The target was bacterial thioredoxin 1.

Target sequence: MEEWKPDQLKQSLDNGDKVFLKLWKRGCGICKLSNSATDRMEKNNTHGLTFAKINVDDHPEMLDLAGTGSLPLFFVFADKEKKGMYTGFKGLEKLQEFVDESLS

Starting nanobody, numbered sequentially along the chain: QVQLQESGGGSVQAGGSLRLSCVASGSSFSIKAVDWYRQAPGKQRELVAGITIGGIAIYGDFVKGRFTISRDNAKNTVYLQMDSLKPEDTAVYYCAAEVEISSDFVKFYWGHGTQVTVSS

Here is the predicted structure of the unmutated complex.
Amino acid sequence: MEEWKPDQLKQSLDNGDKVFLKLWKRGCGICKLSNSATDRMEKNNTHGLTFAKINVDDHPEMLDLAGTGSLPLFFVFADKEKKGMYTGFKGLEKLQEFVDESLS
Amino acid sequence: QVQLQESGGGSVQAGGSLRLSCVASGSSFSIKAVDWYRQAPGKQRELVAGITIGGIAIYGDFVKGRFTISRDNAKNTVYLQMDSLKPEDTAVYYCAAEVEISSDFVKFYWGHGTQVTVSS
Repeated sequence: MEEWKPDQLKQSLDNGDKVFLKLWKRGCGICKLSNSATDRMEKNNTHGLTFAKINVDDHPEMLDLAGTGSLPLFFVFADKEKKGMYTGFKGLEKLQEFVDESLS
Repeated sequence: QVQLQESGGGSVQAGGSLRLSCVASGSSFSIKAVDWYRQAPGKQRELVAGITIGGIAIYGDFVKGRFTISRDNAKNTVYLQMDSLKPEDTAVYYCAAEVEISSDFVKFYWGHGTQVTVSS
């Protein structure tokens, strides 16, 4: 997954991209556990999503998307709209179900 | 599926008032909250107000007591009373429903938006 700054998210949404966004921080064990799953989801990319991650240590304003500081956070955007938000990580299958349902 | 329809937008002079309505329809879901967002040209969509099924309301900092969110459960309608309007309140206002799919997963459903224009 590519590391983004907030301006890159804004530009991608303005371009009409569907985006899968991960918020993470340094020292987050659960964030690290999700890396293998999100890499596999990006390779298998069933919905034509753009995959990106943003480090909230560097960009704390990104937490305004969620109203919570619990990490990792995952978002699906489509049509410039936040379609879904998922807190934490409970395996690839659950995260893929989140993506599928957010876009359904 | 949840469908949302906004109404009540329009043009008003600064200091004026508008009342927005959001009517929810469709299949029954676990709606946890209904929110109002706004988006001005060239800006990101921002939270204006939200109200939970239990009636707890929250507001964006820029509101500063000028807006009041409320709900009428009998009509499946959420209202945004907007008083003391300023030109910077000019935006498309969107209703959003927050549906809890599971303890970790919130899905968002969006209306089409209603234009609010505040002239000086």

All structures were computed rather than measured, and each effect described rests on a structure prediction model's assessment of the interface.

Step 1 introduced S28T/V106I, which was predicted to strengthen binding. In CDR3, V106 had made a backbone hydrogen bond with M85 on a target strand. The larger isoleucine kept it and also packed against M85, while binder K107 lost its contact with target S102. CDR1 position 28 had no steady contact before or after, so the added hydrophobic packing was the likelier cause, though neither mutation was tested alone. The variant became the working design.

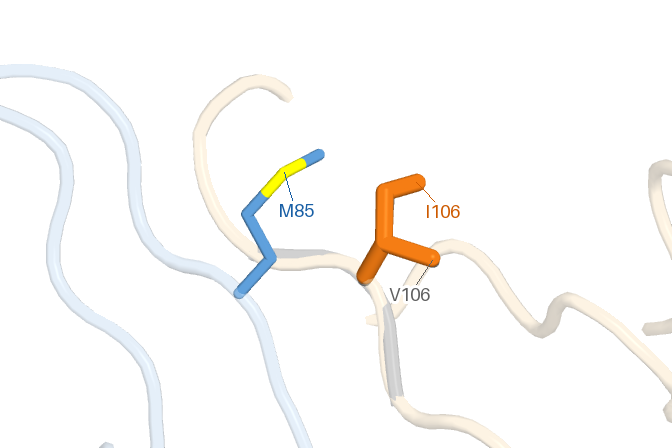
V106I beside target M85, with the old side chain in gray, the new one in orange and the target in blue. Here and below, any dashes link polar atoms that lie close in one sampled model; the discussion ignores those that don't recur across predictions.

Step 2 tried F105T/F108Y in CDR3, and the predicted effect was strongly negative. F105 had rested against target Y86, F98 and E101, and F108 had lain along target K82, K83 and G84. The variant could not be placed reliably on the target. Threonine may have been too small and polar to replace a ring among aromatic neighbors, but its effect could not be separated from the tyrosine's.

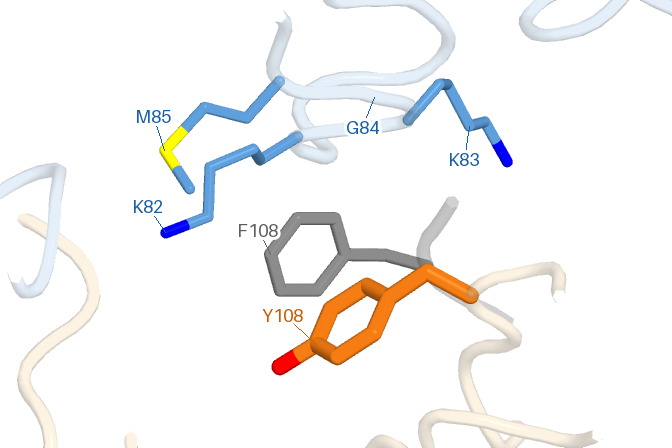
F108Y laid onto the earlier pose, with target K82 to M85.

In step 3, D104Y/I106L/F108L was predicted to weaken binding greatly. Binder D104, also in CDR3, had touched target Y86, bonded to the T87 backbone and formed a salt bridge with K90. The mutations removed that charge, changed the branching next to target M85 and took away the ring at 108. No dependable complex emerged to show which mattered most.

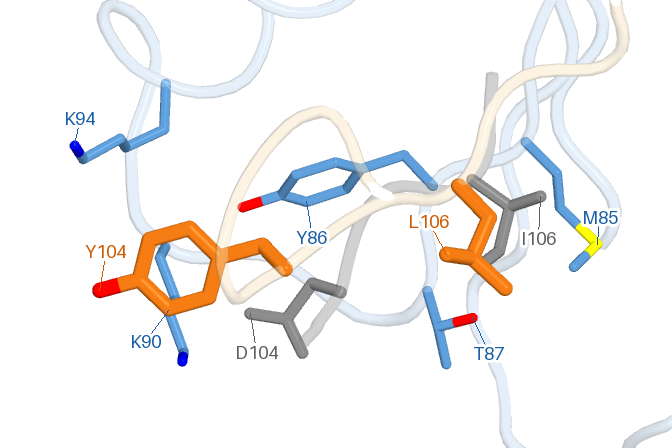
D104Y and I106L overlaid on the earlier pose, near target M85, Y86, T87 and K90.

Step 4, F105M/F108E, was predicted to impair binding severely, and the binding mode became uncertain. A glutamate might have seemed a match for target K82 and K83, but the phenylalanine had been packing along these residues, and lysines have long nonpolar stems. Losing flat hydrophobic surface at both 105 and 108 plausibly outweighed any charge attraction.

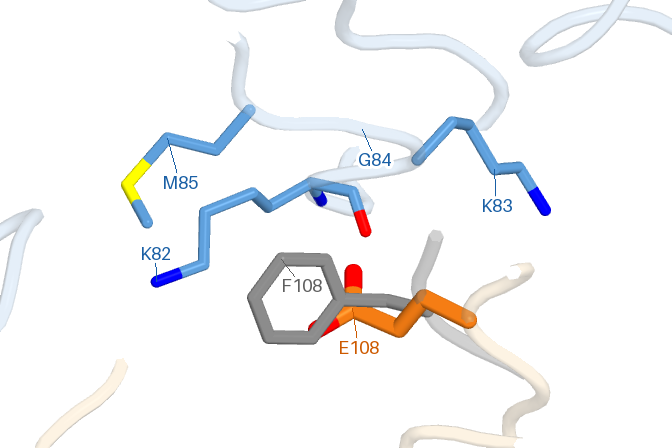
F108E superimposed on the earlier pose, alongside target K82 to M85.

Step 5 combined D104G/K107R, with a large negative predicted effect. In CDR3, K107 had engaged target E101 through packing, a salt bridge and a hydrogen bond to its backbone, and had also bonded to target S104. The new contacts could not be trusted. Arginine kept the charge but may have fitted poorly, and glycine may have loosened the loop.

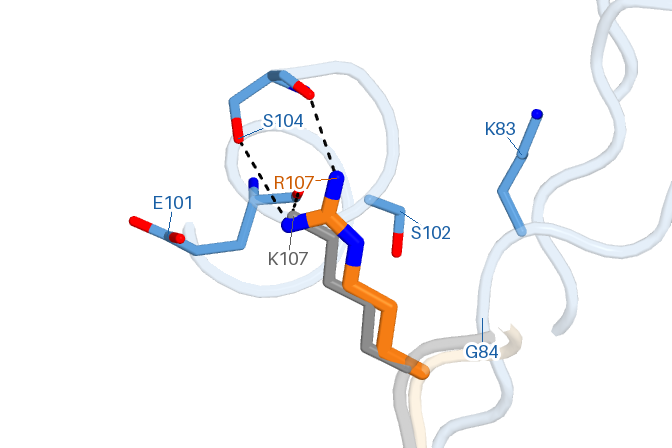
K107R near target E101, S102 and S104.

Step 6 made S103E/D104S, and predicted binding was essentially unchanged. CDR3 position 103, previously without a steady contact, gained a salt bridge to target K90. Serine at 104 kept the contacts with target Y86 and T87, added a hydrogen bond to the T87 backbone and replaced the aspartate's K90 salt bridge with a hydrogen bond. The charge pairing had in effect moved along by one residue. The working design stayed as it was.

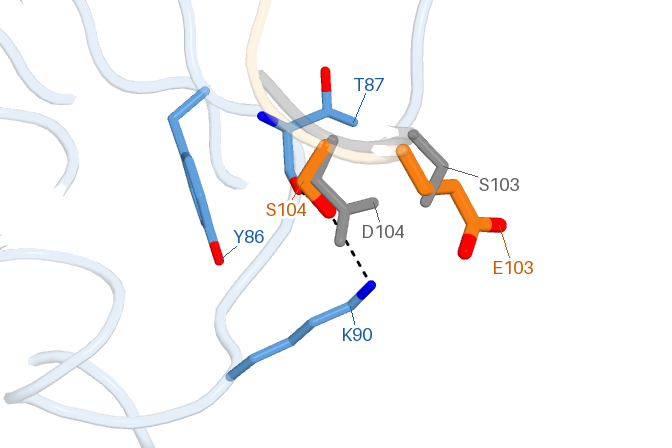
S103E and D104S with target Y86, T87 and K90.

In step 7, D104I/F108L was predicted to diminish binding sharply, leaving no reliable placement. Isoleucine offered no polar partner for target K90, and leucine had less flat surface than phenylalanine to lay along target K82 to G84. Either loss could have contributed.

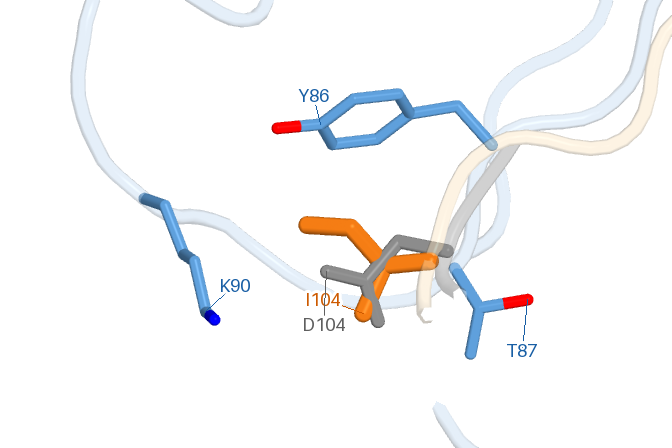
D104I next to target Y86, T87 and K90.

Step 8 tested I101L/D104S, whose predicted effect was neutral. In CDR3, leucine reached target E101, whereas binder I101 had made no lasting contact. Serine at 104 again added a hydrogen bond to the target T87 backbone, but this time nothing replaced the salt bridge to K90. Gains and losses may have cancelled, and the pair was not kept.

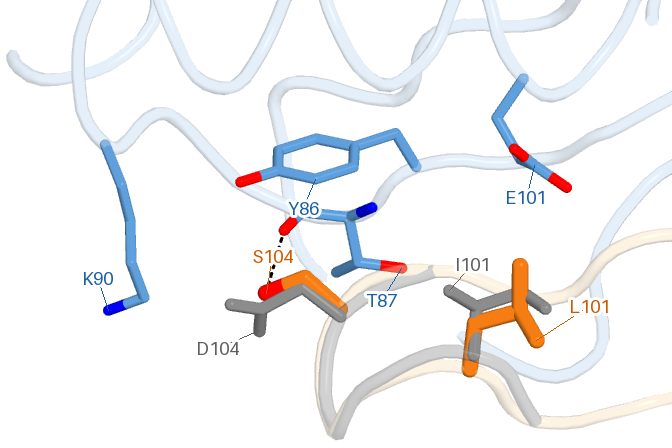
I101L and D104S with target Y86, T87, K90 and E101.

Step 9, F105Y/I106V/F108W, was predicted to weaken binding substantially. Positions 105 and 108 both stayed aromatic, yet no convincing complex formed. Their sites may have been intolerant of an added hydroxyl or a larger ring, although the return to valine also removed the extra carbon that had accompanied packing against target M85.

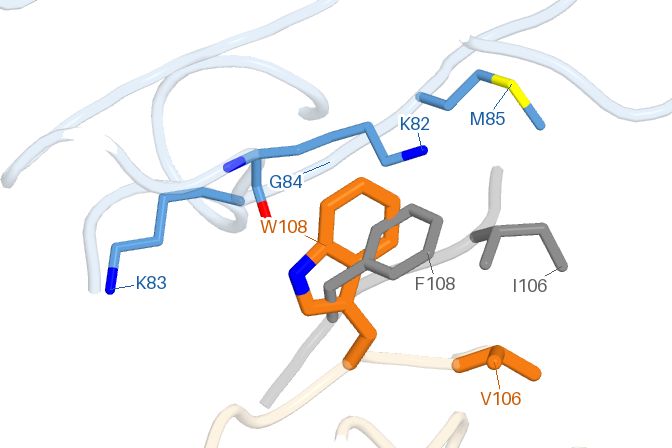
F108W and I106V laid onto the earlier pose, beside target K82 to M85.

Step 10 brought in I58K/D104S and was predicted to boost binding. The serine retained the contacts with target Y86 and T87, added a bond to the T87 backbone and hydrogen-bonded to K90 in place of the salt bridge. CDR2 position 58 had no steady contact as either residue. Since D104S had appeared in two neutral pairs, the lysine may have helped indirectly, but the contacts did not show how. Both mutations entered the working design.

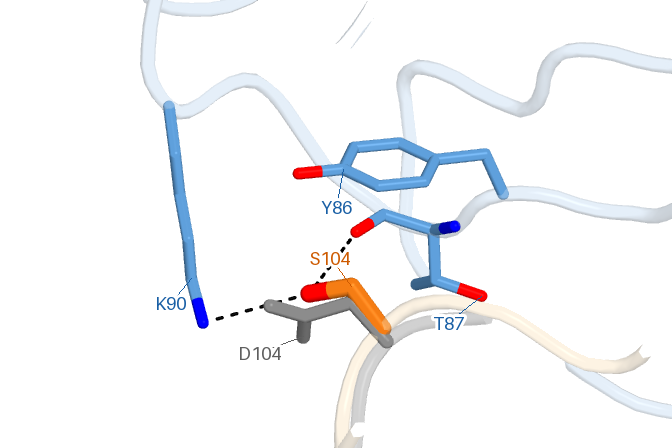
D104S beside target Y86, T87 and K90.

For step 11, S30G/E98A/V99S, the predicted effect was strongly negative. Neither S30 in CDR1 nor E98 and V99 in CDR3 had held a steady target contact, yet the variant had no trustworthy binding mode. Direct contacts did not explain this; the residues may have supported the shape of the binding loop.

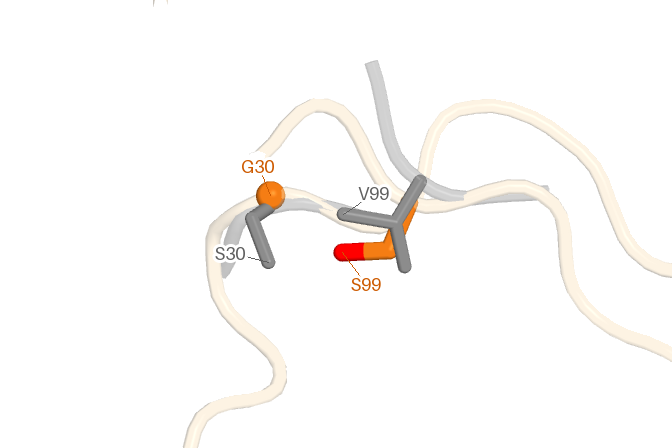
V99S and S30G overlaid on the earlier pose, with no target residue close enough to draw.

Step 12 tried K107H/F108Y, which was predicted to impair binding. Tyrosine preserved the packing along target K82 to G84 and the backbone bond with K83. Histidine, however, only leaned on target S102, giving up the lysine's links to target E101 and S104. This pointed to position 107, where a shorter, mostly uncharged side chain was a poor substitute, though a cost from the tyrosine could not be excluded.

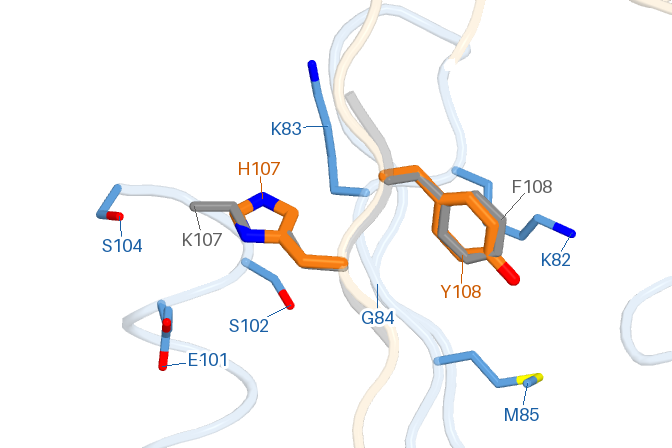
K107H and F108Y with target K82 to M85, E101, S102 and S104.

In step 13, S104D/I106S was predicted to diminish binding. Aspartate recovered the salt bridge with target K90 but lost the extra bond to the T87 backbone. Serine at 106 held the backbone pairing with target M85 without packing against it. The result fitted a preference for a hydrophobic residue at 106, for serine at 104, or for both.

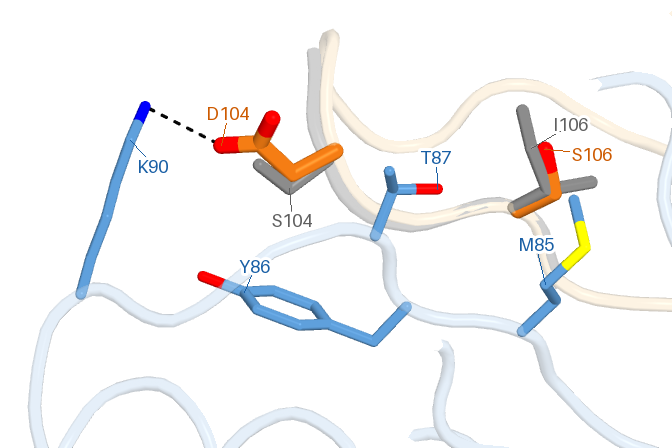
S104D and I106S near target M85, Y86, T87 and K90.

Step 14, S104R/F105S/F108L, had a large negative predicted effect. Arginine kept the bonds to target T87 but brought a positive charge close to K90. Serine at 105 touched only target Y86, losing F98 and E101, while leucine at 108 still lay along the strand and also reached M85. Charge repulsion and the underfilled site at 105 were the likeliest costs. New contacts from binder I101 to target E101 and from binder K107 to the target S104 backbone did not compensate.

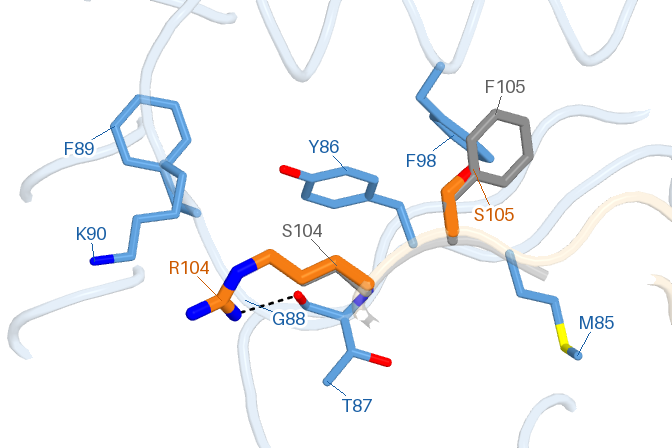
S104R and F105S among target Y86, T87, K90 and F98.

Step 15 introduced I106V/K107V/F108M and was predicted to weaken binding greatly. The complex was too uncertain to interpret. Valine at 107 could not have supplied the lysine's salt bridge to target E101, and the flanking mutations probably reduced packing along the target strand from K82 to M85.

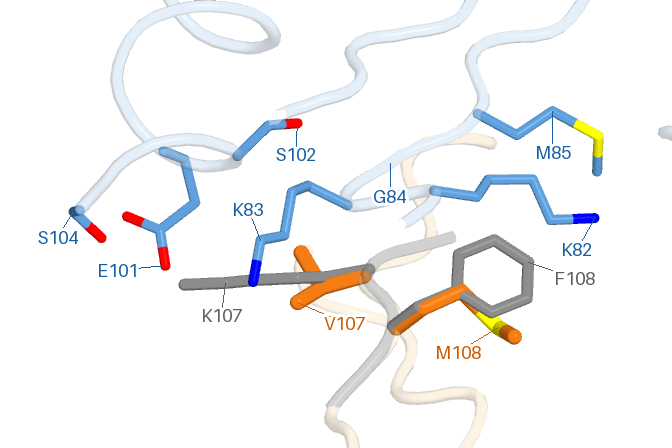
K107V and F108M superimposed on the earlier pose, with target K82 to M85, E101 and S104.

Step 16 made F29D/K32I/E100R, which was predicted to improve binding. Positions 29 and 32 in CDR1 and 100 in CDR3 had no persistent target contact before or after, so their contacts offered no explanation. A shift in loop conformation or charge distribution was possible, and no single mutation could be credited. All three were carried into the working design.

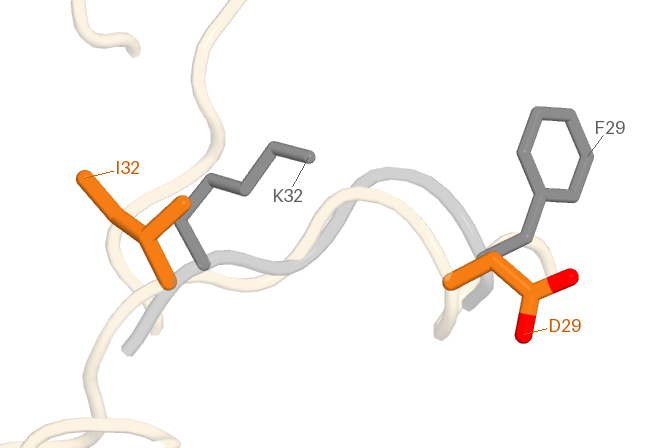
F29D and K32I, with no target residue near enough to be shown.

In step 17, F105L/F108M was predicted to impair binding severely, and the nanobody had no well-defined placement. Both replacements were hydrophobic, which suggested that hydrophobicity alone was not enough. A flat ring probably mattered against target Y86 and F98, over the small target G84, or at both sites.

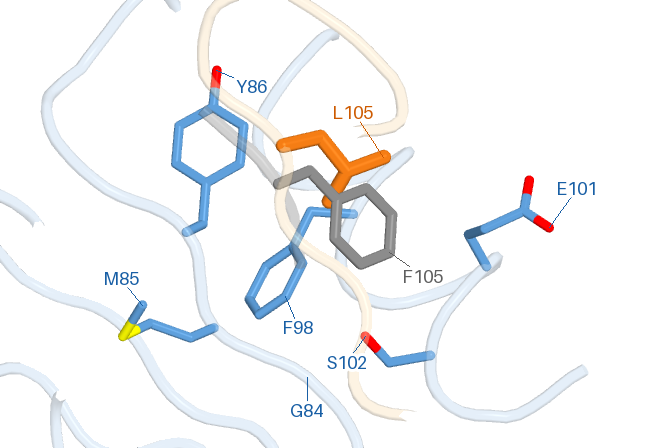
F105L near target Y86, F98 and E101.

Step 18 tested S103Y/K107Y, and the predicted effect was strongly negative. In the working design, binder S103 now hydrogen-bonded to target K90, and K107 still engaged target E101 and S104. No reliable contacts were available for the variant. Bulky rings may have crowded these polar sites, and the positive charge at 107 was gone.

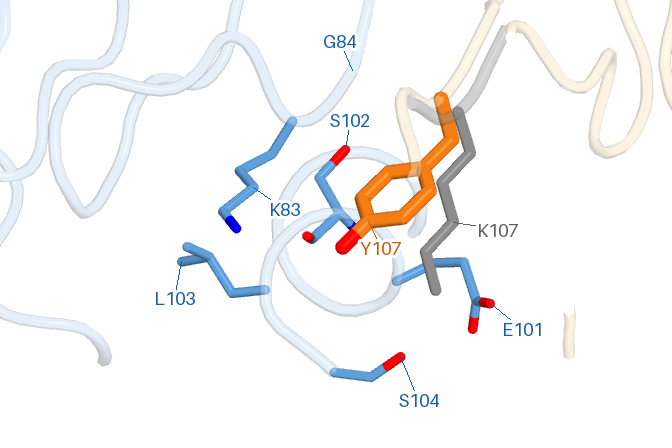
K107Y laid onto the earlier pose, beside target E101 to S104.

Step 19, F105I/F108I, was predicted to diminish binding by a wide margin. I105 still touched target Y86 and F98 but exchanged E101 for E97. I108 kept its contacts with target K82 and K83 but no longer covered G84. Elsewhere, binder Y37 gained a hydrogen bond to target K82, and binder I101 met target E101. These gains did not make up the difference, suggesting that the branched side chains fitted less well than the rings.

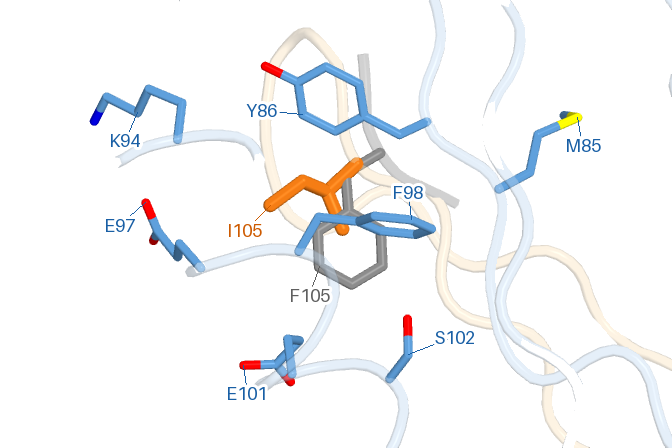
F105I among target Y86, E97, F98 and E101.

The best design overall was the working design from step 16, carrying S28T/F29D/K32I/I58K/E100R/D104S/V106I. It was predicted to bind far better than the starting nanobody, and its interface was modelled with confidence.

Final sequence: QVQLQESGGGSVQAGGSLRLSCVASGSTDSIIAVDWYRQAPGKQRELVAGITIGGIAKYGDFVKGRFTISRDNAKNTVYLQMDSLKPEDTAVYYCAAEVRISSSFIKFYWGHGTQVTVSS

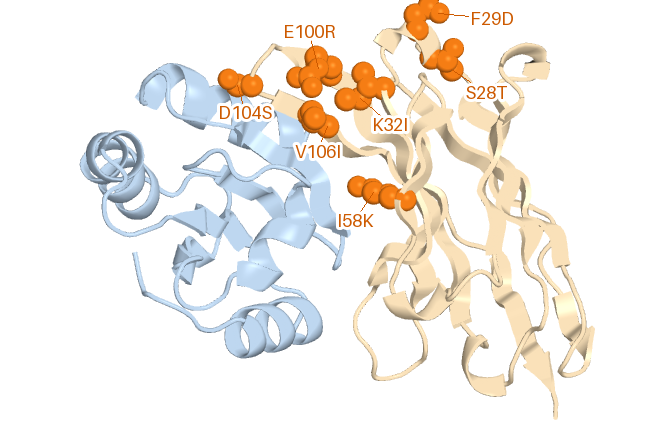
The whole final complex, with the target in pale blue, the binder in pale orange and side chains that differ from the start as orange spheres.

The predictions favored a binder whose CDR3 paired with a target strand, with backbone hydrogen bonds from binder positions 104, 106 and 108 to target T87, M85 and K83. They favored phenylalanine at 105, against target Y86, F98 and E101, and at 108, along target K82 to G84. Lysine was preferred at 107, where it reached target E101 and S104. Every variant that altered any of these three fared worse, though none was a single mutation.

Position 104 suited a small polar residue, serine or aspartate, near target T87 and K90, and position 103 could reach K90 as serine or glutamate. Isoleucine was the favored residue at 106, although its packing against target M85 did not persist in the final model. The framework contacts were never varied: binder Q44 met target K10 and D14, R45 formed a salt bridge with target E81, and W110 touched target E81 and K82.

The predictions argued against shrinking or enlarging the two phenylalanines, replacing K107, or placing bulky or positive side chains beside target K90. Mutations away from the interface accompanied both gains and a large loss, so a lack of target contact did not make a position safe to change.